Researcher: The target is a LysR-type helix-turn-helix domain-containing protein from Pseudomonadota. Its sequence is: MSVQPPRPRLPPLNALRAFEAAARHESFLHAAEELGVTPGAVAQQVKALEAWLRYPLFIRLAQGLRLTERGRAVLPALAGAFDALGLAVQEMRAASLRQEIRIAALPCLAQLWLAPRLARLRAAFPGLQVSVTAQEQPPNMRREPFELALFYLDSPVPGAEAVVLAEDTLFPVCSPALLQAQPLAEPRDLARHVLLRDTAWAGDWPAWLDAAGVAGIDPARGPAFSLYSLALQAAIEGGGVLIGRATLVDDPIRHGLLAAPLAPRLPAATRLTLLVPERLRHAPPMPELVAWMRAEAGR

The starting minibinder, of 81 residues, is: MFFMLFKDEDLRIEMEEKDGKKYLKVIVSDEDPPNLRISAEGNTVTIKLDNLTVSYKAKSPIKMTVRRKGNTYYVKLTKKS

What does the site look like?

Modeller: The target offers an exposed strand, Gln129 to Ala134, beside helices carrying Gln111, Ala115, Leu118, Arg122 and Leu230. The binder pairs its sixth strand with that strand and lays its first against the helices. All structures and outcomes here are computed, not measured, with each mutation's effect inferred from a predicted interface score.

Researcher: What does L5V/E17R/S55A/K57A do?

Modeller: It is inferior by the score, with no reliable pose. On the binder's sixth strand, Ser55 packs against target Thr133 and Lys57 forms a salt bridge with target Glu144. Alanine can keep their backbone hydrogen bonds but cannot form that bridge. Binder Glu17 also gives up the side chain that hydrogen-bonds to target Ser226, so the cause may be shared.

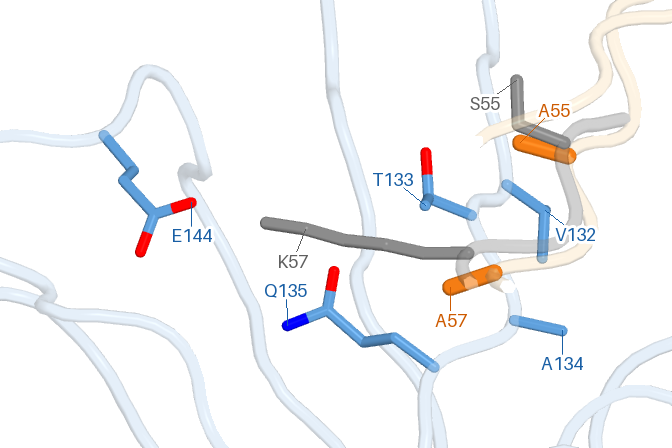
K57A and S55A near target Thr133, Ala134 and Glu144, with old side chains gray, new ones orange and target residues blue. Only one of the repeated predictions is pictured each time, with dashes for its possible hydrogen bonds; some don't hold up in repeat predictions, and the text doesn't count them.

Researcher: And D8E/K22F/Y56D?

Modeller: The score is essentially unchanged, so the start remains the working design. On the binder's first strand, Glu8 keeps the salt bridge to target Arg122, suggesting that either acid can reach it. Binder positions 22 and 56 have little target contact before or after.

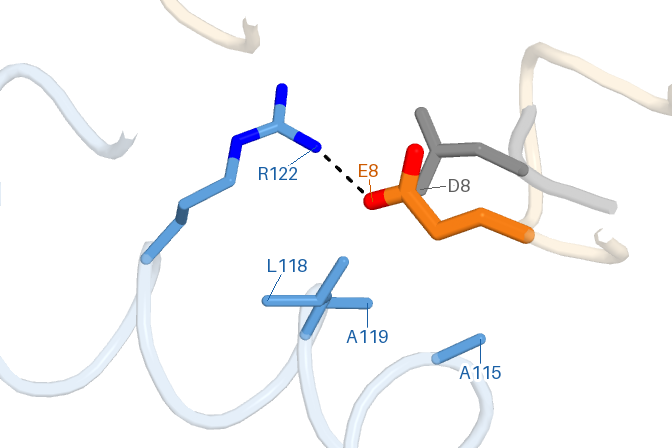
D8E beside target Leu118 and Arg122.

Researcher: How does F6M/Y56V/K59E fare?

Modeller: It is expected to reduce affinity, and no dependable pose emerges. Binder Phe6 rests on target Ala115 and Leu118, a nonpolar patch that flexible methionine may cover less well. K59E also puts an acid in a binder loop next to target Glu136, where repulsion is plausible.

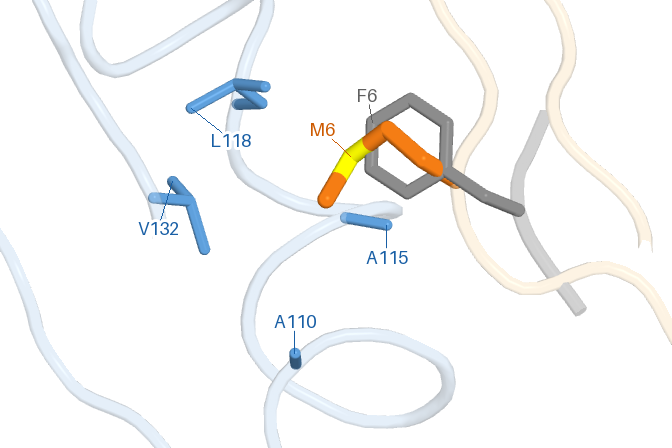
F6M among target Ala110, Ala115, Leu118 and Val132.

Researcher: What about N51M/Y56W/K57E?

Modeller: This variant is inferior by the score and cannot be placed with confidence. Binder Asn51 and Tyr56 only graze the target, whereas K57E turns the partner of target Glu144 into a like charge. That reversal is the likeliest cause, though tryptophan's bulk could contribute.

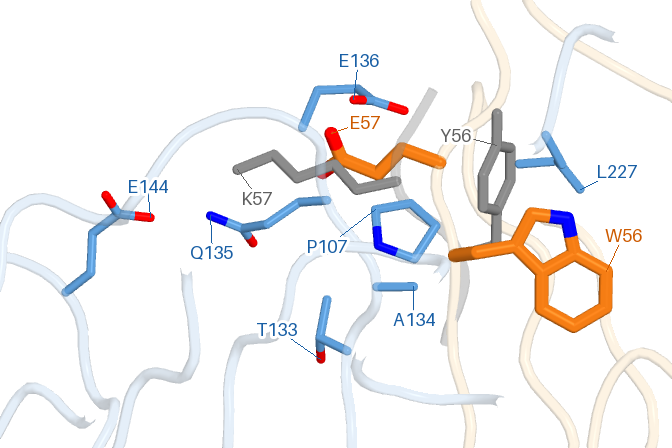
K57E and Y56W near target Pro107, Ala134 and Glu144.

Researcher: What happens with F3H/L36T/Y56F?

Modeller: It is far superior by the score and becomes the working design. Without tyrosine's hydroxyl, binder Phe56 packs on target Ala134, a small nonpolar surface that may suit a plain ring. On the first strand, His3 keeps contact with target Leu230 but no longer packs on Gln233, while loop residue 36 stays clear of the target.

Elsewhere, binder Phe6, Glu9 and Lys57 gain packing on target Ala110, Ala119 and Thr133 respectively, and binder Glu17 loses its hydrogen bond. The interface seems to settle more snugly, but no single mutation can be credited.

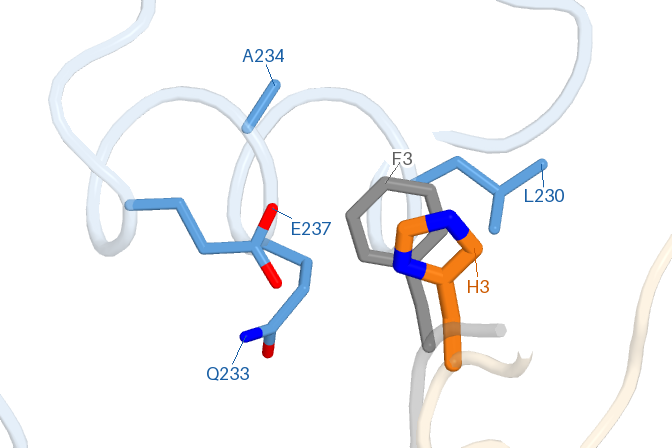
F3H beside target Leu230 and Gln233.

Researcher: What follows from M1K/F6G/D8F/K57E?

Modeller: Affinity is expected to fall sharply, and the pose becomes uncertain. Glycine removes the binder ring covering target Ala110, Ala115 and Leu118. Neither Phe8 nor Glu57 can supply the former salt bridges to target Arg122 and Glu144. Any of these losses could matter.

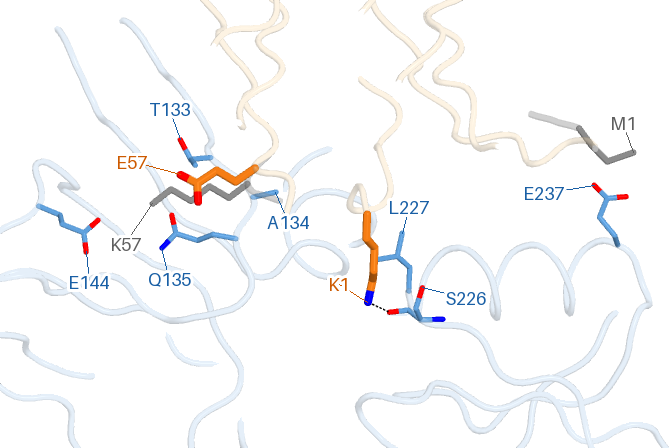
K57E and M1K, with target Gln135, Glu144, Leu227 and Glu237.

Researcher: And K7H/D8M/L52M/F56M?

Modeller: By the score it is much inferior. Binder Met8 still packs on target Leu118 but, being uncharged, loses the bridge to Arg122. On the sixth strand, Met52 only brushes target Leu118 and Val130, where leucine packs, and Met56 likewise loosens from Ala134. Binder position 7 remains peripheral. New contacts with target Gln111 and Leu227 apparently do not compensate.

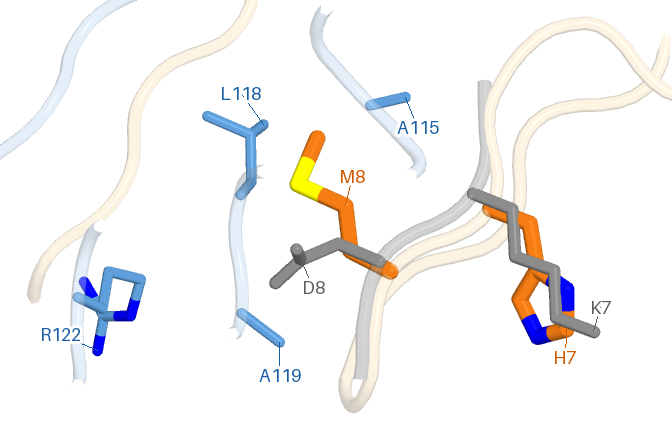
D8M and K7H near target Ala115, Leu118 and Arg122.

Researcher: How does H3Y/E9D/M15F/N51S compare?

Modeller: It is expected to reduce affinity greatly. In the binder's loop, the shorter Asp9 hardly reaches target Ala119, on which Glu9 packs. Binder Tyr3 still meets target Leu230, and positions 15 and 51 stay marginal. These small contact changes do not explain so large a drop.

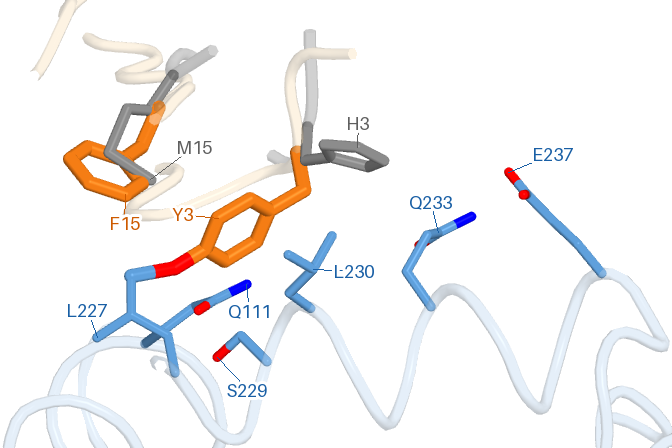
H3Y and M15F near target Leu227, Leu230 and Gln233.

Researcher: What about H3N/N51W/L52M/K57T?

Modeller: This one is far inferior by the score, without a trustworthy pose. Binder Lys57 lies along target Thr133 and Gln135, hydrogen-bonds to Gln135 and pairs with Glu144; threonine has neither that reach nor that charge. The packing of binder His3 on target Leu230, and of Leu52 on Leu118 and Val130, may suffer too.

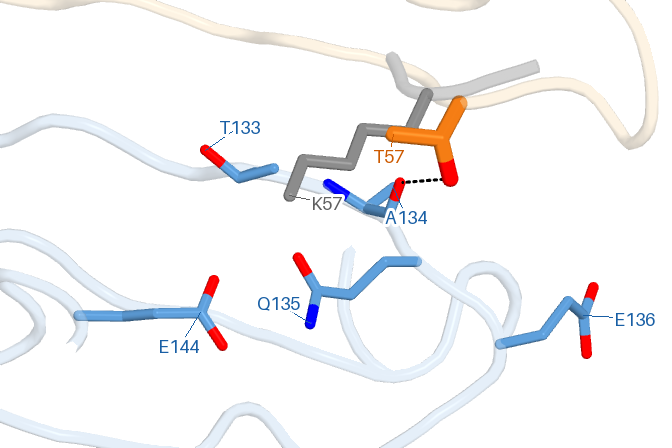
K57T beside target Thr133, Gln135 and Glu144.

Researcher: What does M4K/V54F/K57D give?

Modeller: A large loss of affinity is expected, and the binder finds no settled position. Its Asp57 would present a negative charge toward target Glu144. V54F adds bulk to the pairing strand where valine lightly touches target Val132. Binder Met4 bonds to target Gln111 through its backbone, which lysine could in principle also do.

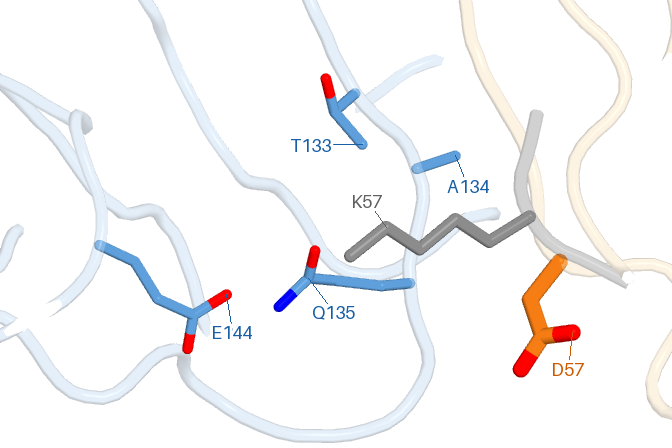
K57D near target Gln135 and Glu144.

Researcher: And M4S/D10L/S60H/S81N?

Modeller: It is expected to enhance affinity, and all four mutations enter the working design. Binder Ser4 retains the backbone hydrogen bond to target Gln111, so that bond does not need methionine. In the binder's loop, Leu10 packs on target Arg122, whereas aspartate has no steady contact. Arginine's nonpolar stem can accept such packing, which may explain the gain, although D10L is not isolated. Binder His60 and Asn81 make no lasting target contact.

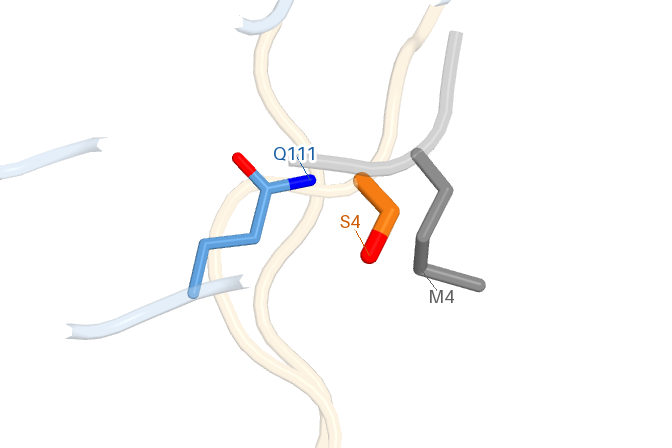
M4S beside target Gln111.

Researcher: How does M1I/F2L/L10S/F56R fare?

Modeller: The score rates it far inferior, and no convincing pose remains. Binder Ser10 lacks leucine's surface for packing on target Arg122, and Arg56 replaces the ring on target Ala134 with a long, charged chain. Binder positions 1 and 2 contribute little contact beforehand, making them less obvious causes.

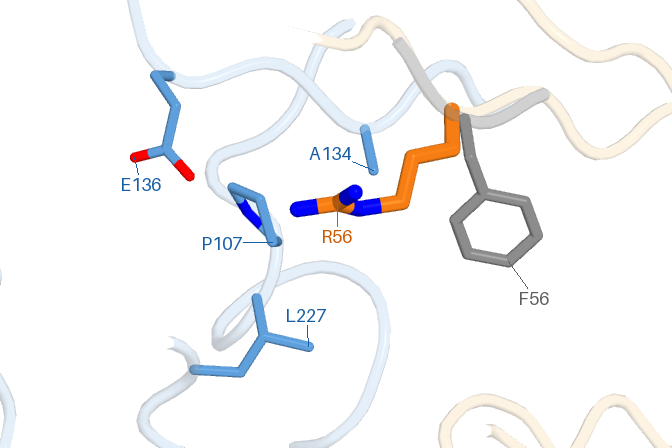
F56R near target Pro107, Ala134 and Glu136.

Researcher: What happens with R37K/I38V/T78K?

Modeller: It is expected to reduce affinity substantially. These positions, on the binder's fourth and eighth strands, have no steady target contact before or after, yet the pose shifts. Binder His3, Ser4 and Phe6 lose their contacts with target Leu230, Gln111 and Ala110 respectively. New contacts, including a bridge from binder Asp50 to target Arg122, do not make up for this. The effect may pass through the binder's fold, but the contacts do not show how.

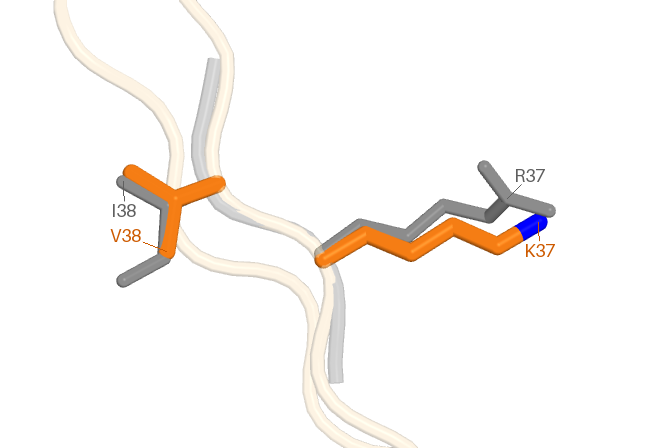
R37K and I38V, with the old binder laid onto the new pose and no target residue near enough to draw.

Researcher: What about L5M/E9L/N51Y/K57S?

Modeller: It is markedly inferior by the score, with its placement unresolved. In the working design, binder Glu9 bridges to target Arg122 and Lys57 to target Glu144, and neither leucine nor serine can do so. Binder Leu5 and Asn51 only skim the target, so the lost charges are the more plausible explanation.

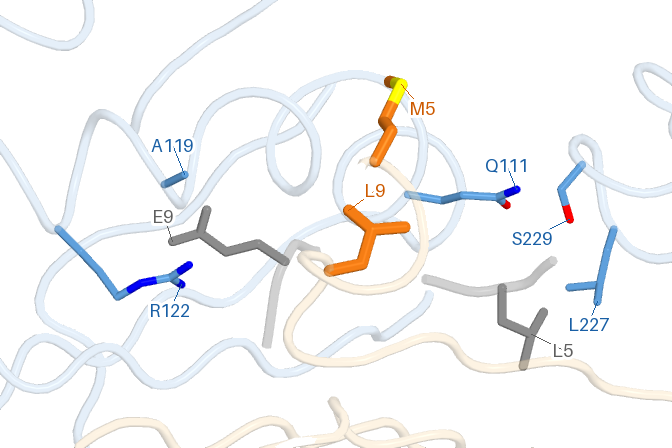
L5M and E9L near target Gln111, Ala119 and Arg122, with the variant laid onto the earlier design's pose.

Researcher: And E9Q/L10V/K57S/P61S?

Modeller: Much weaker affinity is expected, with no reliable pose. Binder Gln9 keeps glutamate's shape without its charge, and Ser57 again cannot bridge to target Glu144. Binder Val10 has less reach toward target Arg122, while P61S may loosen a binder loop near target Val37. Their effects cannot be separated.

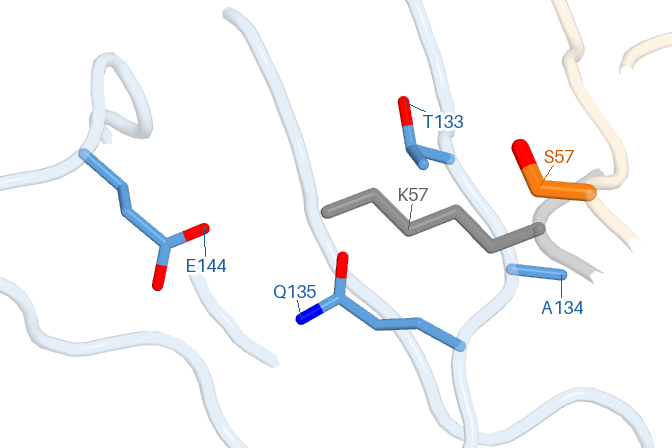
K57S beside target Thr133, Gln135 and Glu144.

Researcher: Which design is best overall?

Modeller: The one combining F3H/L36T/Y56F with M4S/D10L/S60H/S81N. It is far superior to the start by the score, and its interface is predicted with confidence. Its sequence is: MFHSLFKDELLRIEMEEKDGKKYLKVIVSDEDPPNTRISAEGNTVTIKLDNLTVSFKAKHPIKMTVRRKGNTYYVKLTKKN

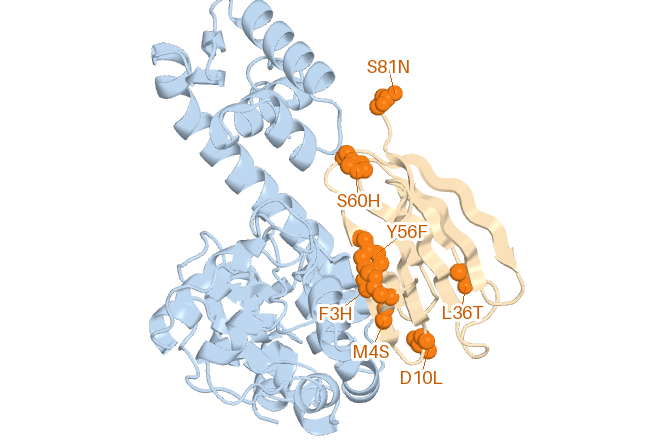
The final complex, with the target pale blue, the binder pale orange and side chains that differ from the start as orange spheres.

Researcher: What does this target want from a binder?

Modeller: The predictions favor a paired strand, with binder Thr53, Ser55 and Lys57 making backbone hydrogen bonds to target Val130, Val132 and Ala134. Position 57 appears to need a long, positive side chain for target Glu144: every variant replacing that lysine fares worse, although always with other mutations present. Nearby, binder Leu52 and Phe56 supply nonpolar packing on target Val130 and Ala134.

Against the helices, they favor binder Phe6 over target Ala110, Ala115 and Leu118, His3 on target Leu230, and a backbone bond from position 4 to target Gln111, for which serine suffices. Around target Arg122, they favor an acid at binder position 8, glutamate at 9 and leucine at 10.

They argue against neutralizing or reversing the salt-bridging charges, removing the ring at binder position 6, or assuming that conservative mutations away from the interface are harmless.